# Mutational analysis of a minibinder against an HD/PDEase domain-containing protein

The surface covered by the binder was a largely helical patch of an HD/PDEase domain-containing protein from unclassified Armatimonadota. It took in a helix near the N-terminus, a loop and the helix following it, and part of a helix much later in the chain.

Target sequence: MDNQRLTKAFRFALDAHEGDVRKGTAIPYFSHLMQVCGLVLEFGGTEDEAIGALLHDAAEDAGGESMLATIRAEFGEHVAQIVRQNSDSITASKGEKAPWRERKEHYLAGIATKSSSALLVSICDKIHNARSLNQDSRTLGESHWERFNASREDSLWYYNSLVHAFESRRDADPNLGPAIDLLRVEVGAMS

Starting minibinder, 65 residues: MRDFDDPVDAELLRRARTPMDSLQAFASILERRSARDGLAGILAVIRRSKREVRARHIRRILAER

The predicted pose of the binder on its target:
Amino acid sequence: MDNQRLTKAFRFALDAHEGDVRKGTAIPYFSHLMQVCGLVLEFGGTEDEAIGALLHDAAEDAGGESMLATIRAEFGEHVAQIVRQNSDSITASKGEKAPWRERKEHYLAGIATKSSSALLVSICDKIHNARSLNQDSRTLGESHWERFNASREDSLWYYNSLVHAFESRRDADPNLGPAIDLLRVEVGAMS
Amino acid sequence: MRDFDDPVDAELLRRARTPMDSLQAFASILERRSARDGLAGILAVIRRSKREVRARHIRRILAER
């Protein structure tokens, strides 16, 4: 692995998400991206997949098609495709989002057609999100749900649906097995 | 040997004022550790940064209560 491409991607993602925070917190969004990258690497992901993890929200959150073109020029077509496949809508404005449930149903439906590389990044993203929810529950109790648009019951529906949808890809993409297993464990621990 | 006892790395972290400053410091440390330790160095920095950022967030929430 040429670690220089990966460390360049760390700087790129840090700059692209400057000022961004995790919803309802003061935690820099870049912290999430680092953790997703770490999970991808721990599951034996490629350099392109690790870079894709760092950049997976940059086009959706920071620059649309122009950002995607920059990512393609700097990191190559495979990384750009991972980023595109992890984006719900590159052109959607923040104030024009569909209702929460509709967006999650769309995300779930898209799992069937994502590449193996894009799926590894997606699964690791959801592992980190589930871990964060589980950590917040242990630290803050039931009030940690107050930061989100969705109720606890809706979030549990979503995460259980994610496990089911990713599981349907296991036979076609056996490399995803360990990541799917870990997501199932984290979702099973959700209260 | 503990990687975060290096004087350059310690100074980068000491100068950080905000959670974002800490992540900028960790990105610089990551470049240094990647050159020294490769992938293992990168993973060590990622793991340490999670603990530091998370701890600051929890302290902020508790101070507000």

All structures and outcomes described here came from a structural model and remain plausible predictions, untested by experiment.

The starting design engaged the target through its second and third helices. Binder residues L30, I42 and I46 gathered around target F10, while binder E31, R47 and R54 formed salt bridges with target R11, E42 and D136, respectively. Each candidate was made from the incumbent, the best design up to that point, and compared with it.

## I42L and I61L

The predicted binding outcome for I42L with I61L, relative to the starting design, was a large loss. In the third helix, I42 had rested against target N3, L6 and F10, and I61 against target L140. The candidate could not be placed reliably on the target. Leucine retains the size and hydrophobicity of isoleucine but branches differently, so shape may have mattered at either site. The starting design remained the incumbent.

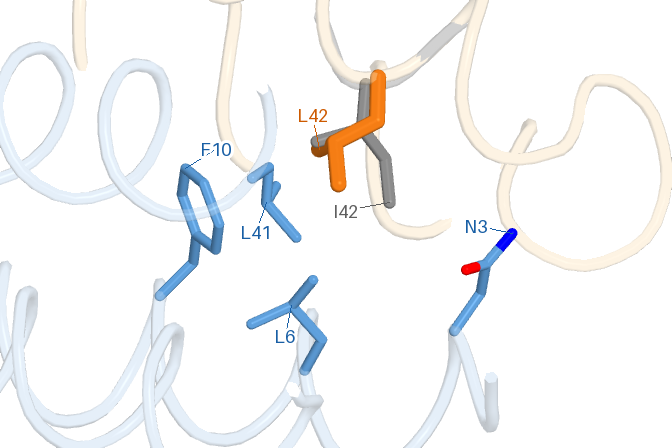
I42L beside target N3, L6, F10 and L41, with the old side chain in gray, the new one in orange and target residues in blue. In every panel, a dashed line is a polar contact in that particular model; a bond that most other predictions lack is treated as absent in the text.

## A27L and K50R

For A27L with K50R, the computed verdict was a gain. In the second helix, A27 had only grazed target R11 and L14, whereas leucine packed against target F10 and R11, plausibly filling space that alanine left open. In the third helix, R50 kept the lysine's contact with target Q35, although it lay near the like charge of target R131. Binder I42 also lost its contact with target N3. Neither mutation was tested alone, and both passed into the new incumbent.

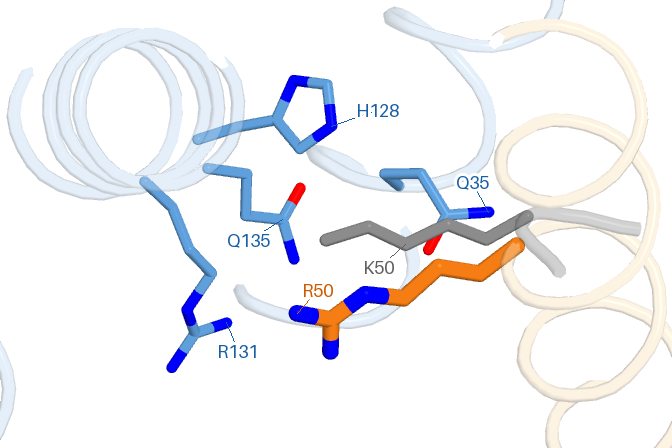
K50R with target Q35, H128, R131 and Q135.

## I42K, L43R, V53L and R54F

With I42K, L43R, V53L and R54F in place, modelled binding was far weaker than for the incumbent. Along the third helix, I42 had contacted target L6 and F10, L43 target G38 and L41, and V53 target I27 and S31. R54 had formed a salt bridge with target D136 and hydrogen bonds to target T139 and the backbone of Q135. No dependable complex emerged. Placing charges at hydrophobic contacts and removing a polar network could each have been costly, and the set was discarded.

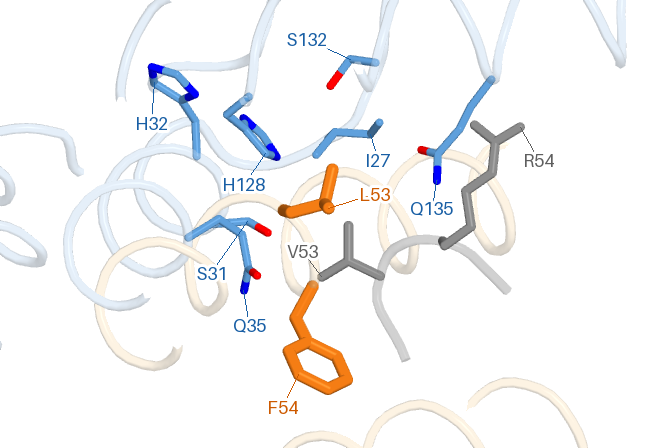
R54F and V53L, laid onto the earlier design's pose, near target I27, S31, Q35 and Q135.

## I42Y

The I42Y candidate showed improved predicted binding. Tyrosine preserved the isoleucine's packing against target L6 and F10 and added hydrogen bonds to target T7, including its backbone. Binder S34 gained a hydrogen bond to T7 as well. An aromatic ring tipped with a hydroxyl appeared to suit this site, where nonpolar side chains adjoined polar groups. I42Y was carried forward.

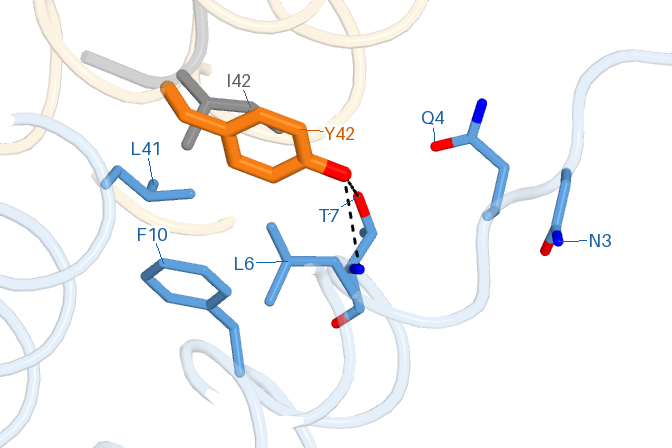
I42Y among target N3, Q4, L6, T7, F10 and L41.

## L39V and S49G

With L39V and S49G, both in the third helix, the binder was expected to bind less tightly. Valine kept the leucine's contact with target L41 and also reached target M1. S49 had packed against target M34 and hydrogen-bonded to target Q35, but glycine merely brushed M34. Binder I46 lost its contacts with Q35, although binder R50 gained a hydrogen bond to that residue and binder L23 reached M34. Both substitutions tend to destabilize helices, which may have contributed. Neither was retained.

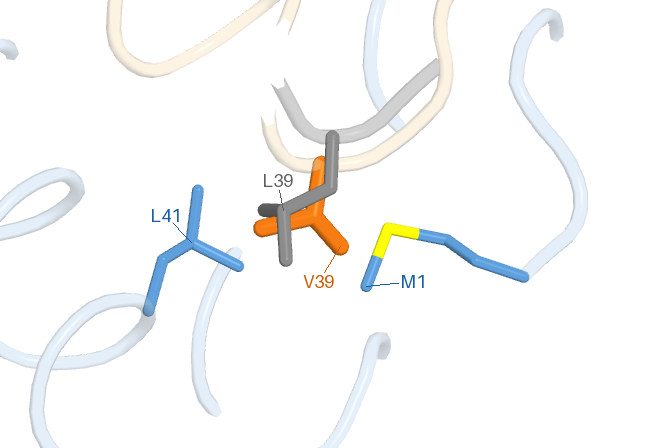
L39V beside target M1 and L41.

## A35Q

There was reason to expect that A35Q made binding weaker. In the loop between the binder's second and third helices, alanine had made marginal contact with target Q4, and glutamine made similarly faint contact with target N3. These contacts did not explain the loss. The incumbent kept its alanine.

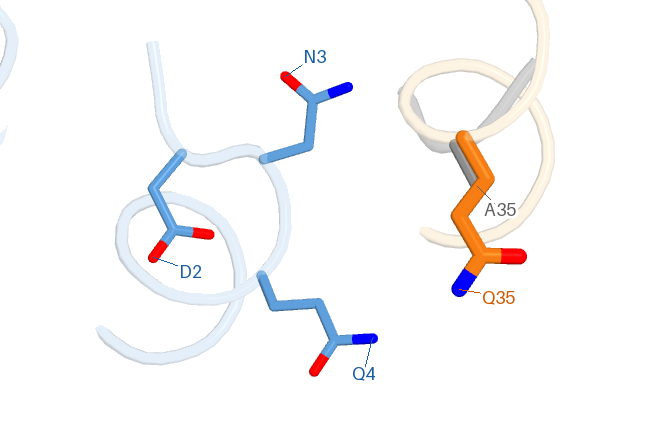
A35Q near target D2, N3 and Q4.

## L43N

Against the incumbent, the predicted outcome for L43N was a large loss. This third-helix leucine had lain against target L41, and with asparagine the model found no convincing arrangement of the two proteins. A polar amide was probably a poor partner for that hydrophobic side chain. L43 was kept.

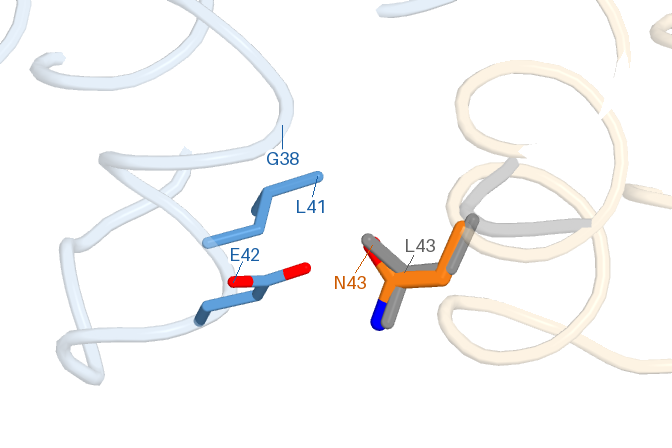
L43N with target G38, L41 and E42.

## P19V, E31R, R50W and V53A

For P19V, E31R, R50W and V53A together, the computed verdict was a severe loss. In the second helix, P19 had touched target P28, and E31 had contacted target T7 and paired with target R11. In the third, R50 had met target Q35, and V53 target I27 and S31. The candidate's position on the target was uncertain. Charge reversal opposite R11 was one possible cause, but the four changes could not be separated, and all were dropped.

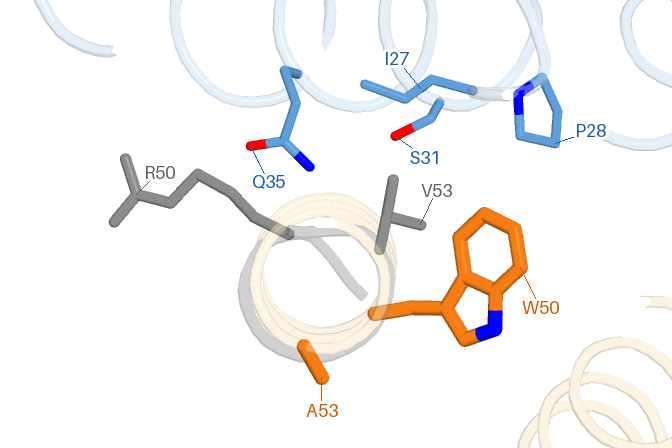
V53A and R50W, laid onto the earlier design's pose, with target I27, P28, S31 and Q35.

## D21E, S22D, S34N and A44R

The candidate carrying D21E, S22D, S34N and A44R showed improved binding in the model. In the binder's loop, the hydrogen bond from S34 to target T7 gave way to one from N34 to target Q4, and the neighbouring binder A35 settled against target N3. The three helical positions made no persistent target contact before or after mutation. The loop may have fitted better, although effects on helix stability or charge were also possible. All four mutations entered the incumbent.

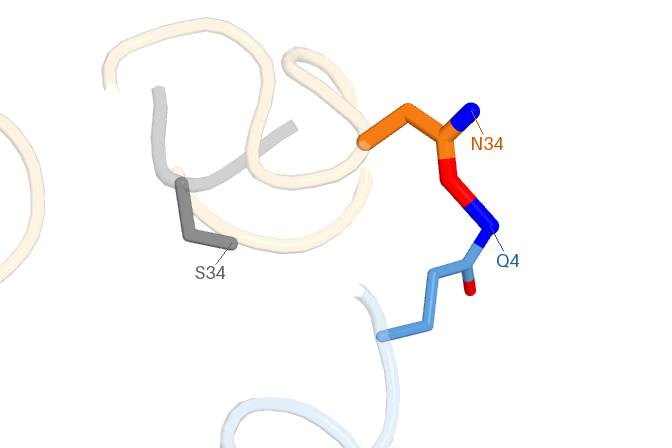
S34N beside target Q4, with the old binder laid onto the new pose.

## P19V and R50M

With P19V and R50M in place, predicted binding was much weaker than for the incumbent. P19 had packed against target P28 and R50 against target Q35, and the candidate yielded no trustworthy binding mode. Losing either the rigid proline ring or the arginine's charged tip may have been responsible. Because P19V again accompanied a change at position 50, the two effects remained entangled. The incumbent was unchanged.

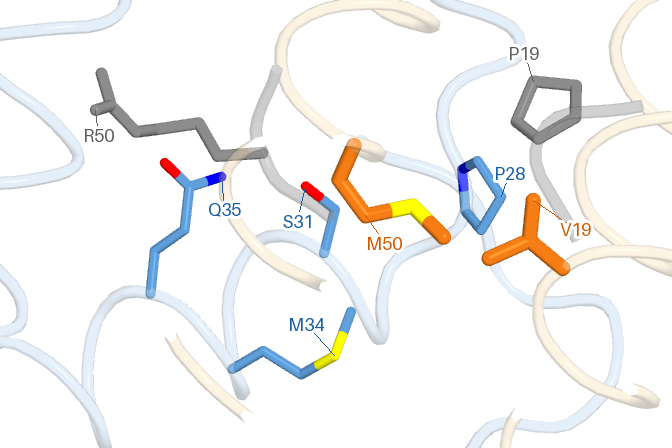
R50M and P19V with target P28, S31, M34 and Q35.

## R60L

With R60L, the binder was expected to bind far less tightly. Late in the third helix, R60 had reached A26 in the target's loop, whereas leucine made no lasting contact. The shorter side chain presumably could not span the gap, though this small contact hardly explained so large a loss. R60 was retained.

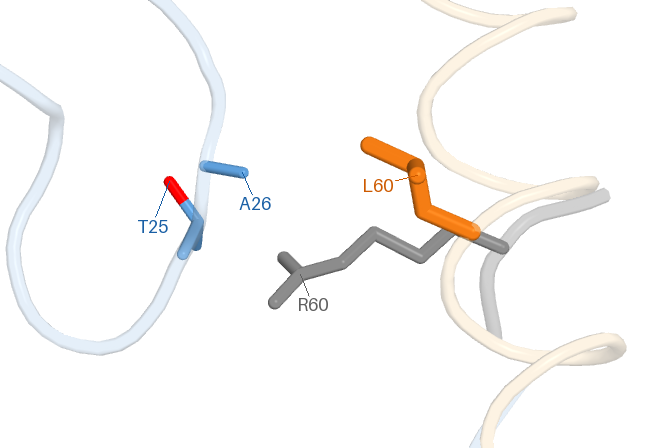
R60L near target T25 and A26.

## R33H and Y42K

There was reason to expect that R33H with Y42K made binding much weaker. R33, in the second helix, had no stable partner on the target. Y42, by contrast, had packed against target L6, T7 and F10 and hydrogen-bonded to T7 and the backbone of target N3. The candidate could not be positioned with confidence. Exchanging that ring for a flexible, charged chain seemed the likelier cause, but it was not isolated. Both mutations were discarded.

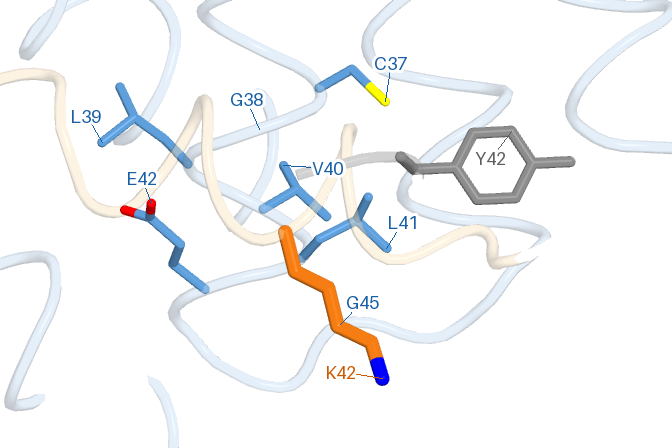
Y42K, laid onto the earlier design's pose, with target residues including C37, G38, L41 and E42.

## P19L, L23Q, L30A and R65K

The predicted outcome for P19L, L23Q, L30A and R65K, compared with the incumbent, was a large loss. In the second helix, P19 had contacted target P28, L23 target P28, F30 and S31, and L30 target F10. The binder's terminal R65 had scarcely reached target T139. The model settled on no clear complex. Removing two leucines from aromatic partners was a plausible cause, though no single mutation could be blamed. None was kept.

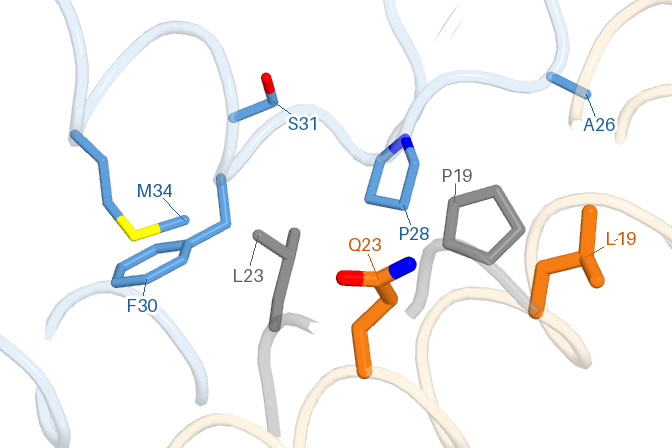
L23Q and P19L with target A26, P28, F30, S31 and M34.

## E31K

For E31K, the computed verdict was a large loss. Glutamate had rested on target T7 and formed a salt bridge with target R11, and the lysine candidate gave no reliable complex. The reversal probably turned attraction to R11 into repulsion, consistent with the earlier candidate containing E31R. The glutamate stayed.

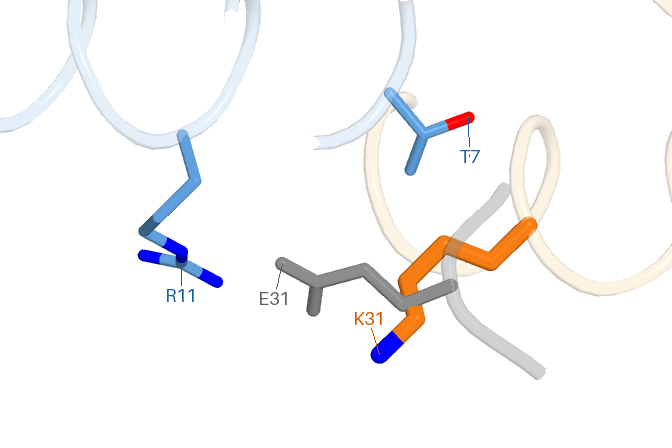
E31K beside target T7 and R11.

## Y42M

With Y42M in place, modelled binding was far weaker than for the incumbent. Methionine still lay against target L6 and F10 but lost the hydrogen bonds to target N3 and T7. Elsewhere, binder A35, L43 and S49 lost some packing, and new polar contacts from binder N34, S49 and R54 apparently failed to compensate. As with isoleucine, hydrophobic contact alone seemed a poorer match than a ring bearing a hydroxyl. Y42 was retained.

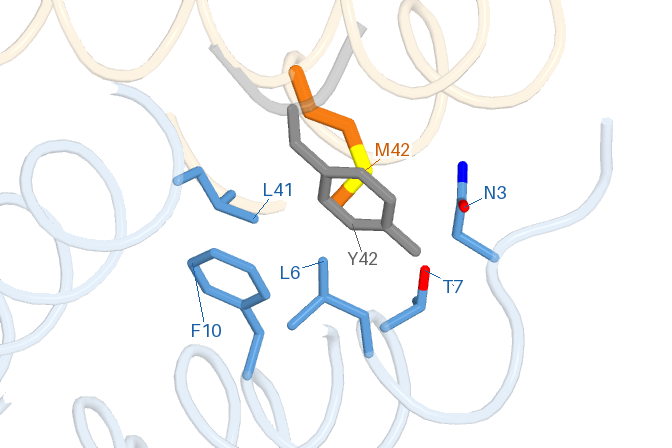
Y42M among target N3, L6, T7, F10 and L41.

## The final design and the preferences of the target

The best design overall carried D21E, S22D, A27L, S34N, I42Y, A44R and K50R. It was predicted to bind far better than the starting design, through a confidently modelled interface.

Final sequence: MRDFDDPVDAELLRRARTPMEDLQAFLSILERRNARDGLAGYLRVIRRSRREVRARHIRRILAER

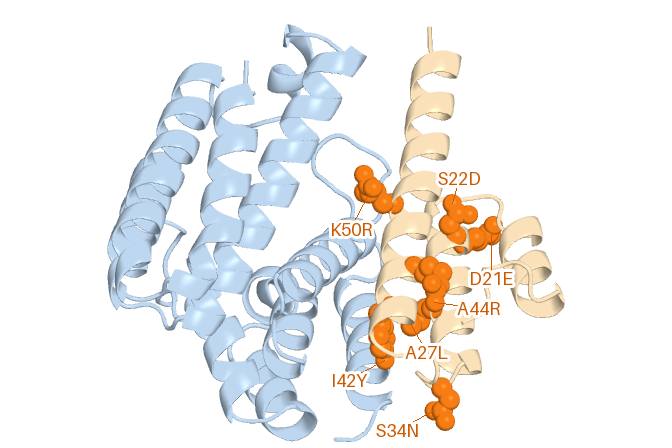
The final complex, with the target in pale blue, the binder in pale orange and side chains that differ from the start as orange spheres.

The predictions favored a hydrophobic centre, with binder L27, L30, Y42 and I46 around target F10, binder L39 and L43 against target L41, and binder L23 against target P28 and F30. Single mutations gave the clearest support to tyrosine at binder position 42, which combined packing with hydrogen bonds, and to leucine at 43, glutamate at 31 opposite target R11, arginine at 60 and a small alanine at 35. Binder P19, L27, N34 and R50 were supported only in combination, while I46 and the salt bridge from R47 to target E42 were never tested by mutation.

The predictions argued against polar or charged replacements in the hydrophobic centre, a positive charge facing target R11, and a purely nonpolar side chain at binder position 42. More tentatively, they disfavored residues of low helix propensity along the binder's third helix.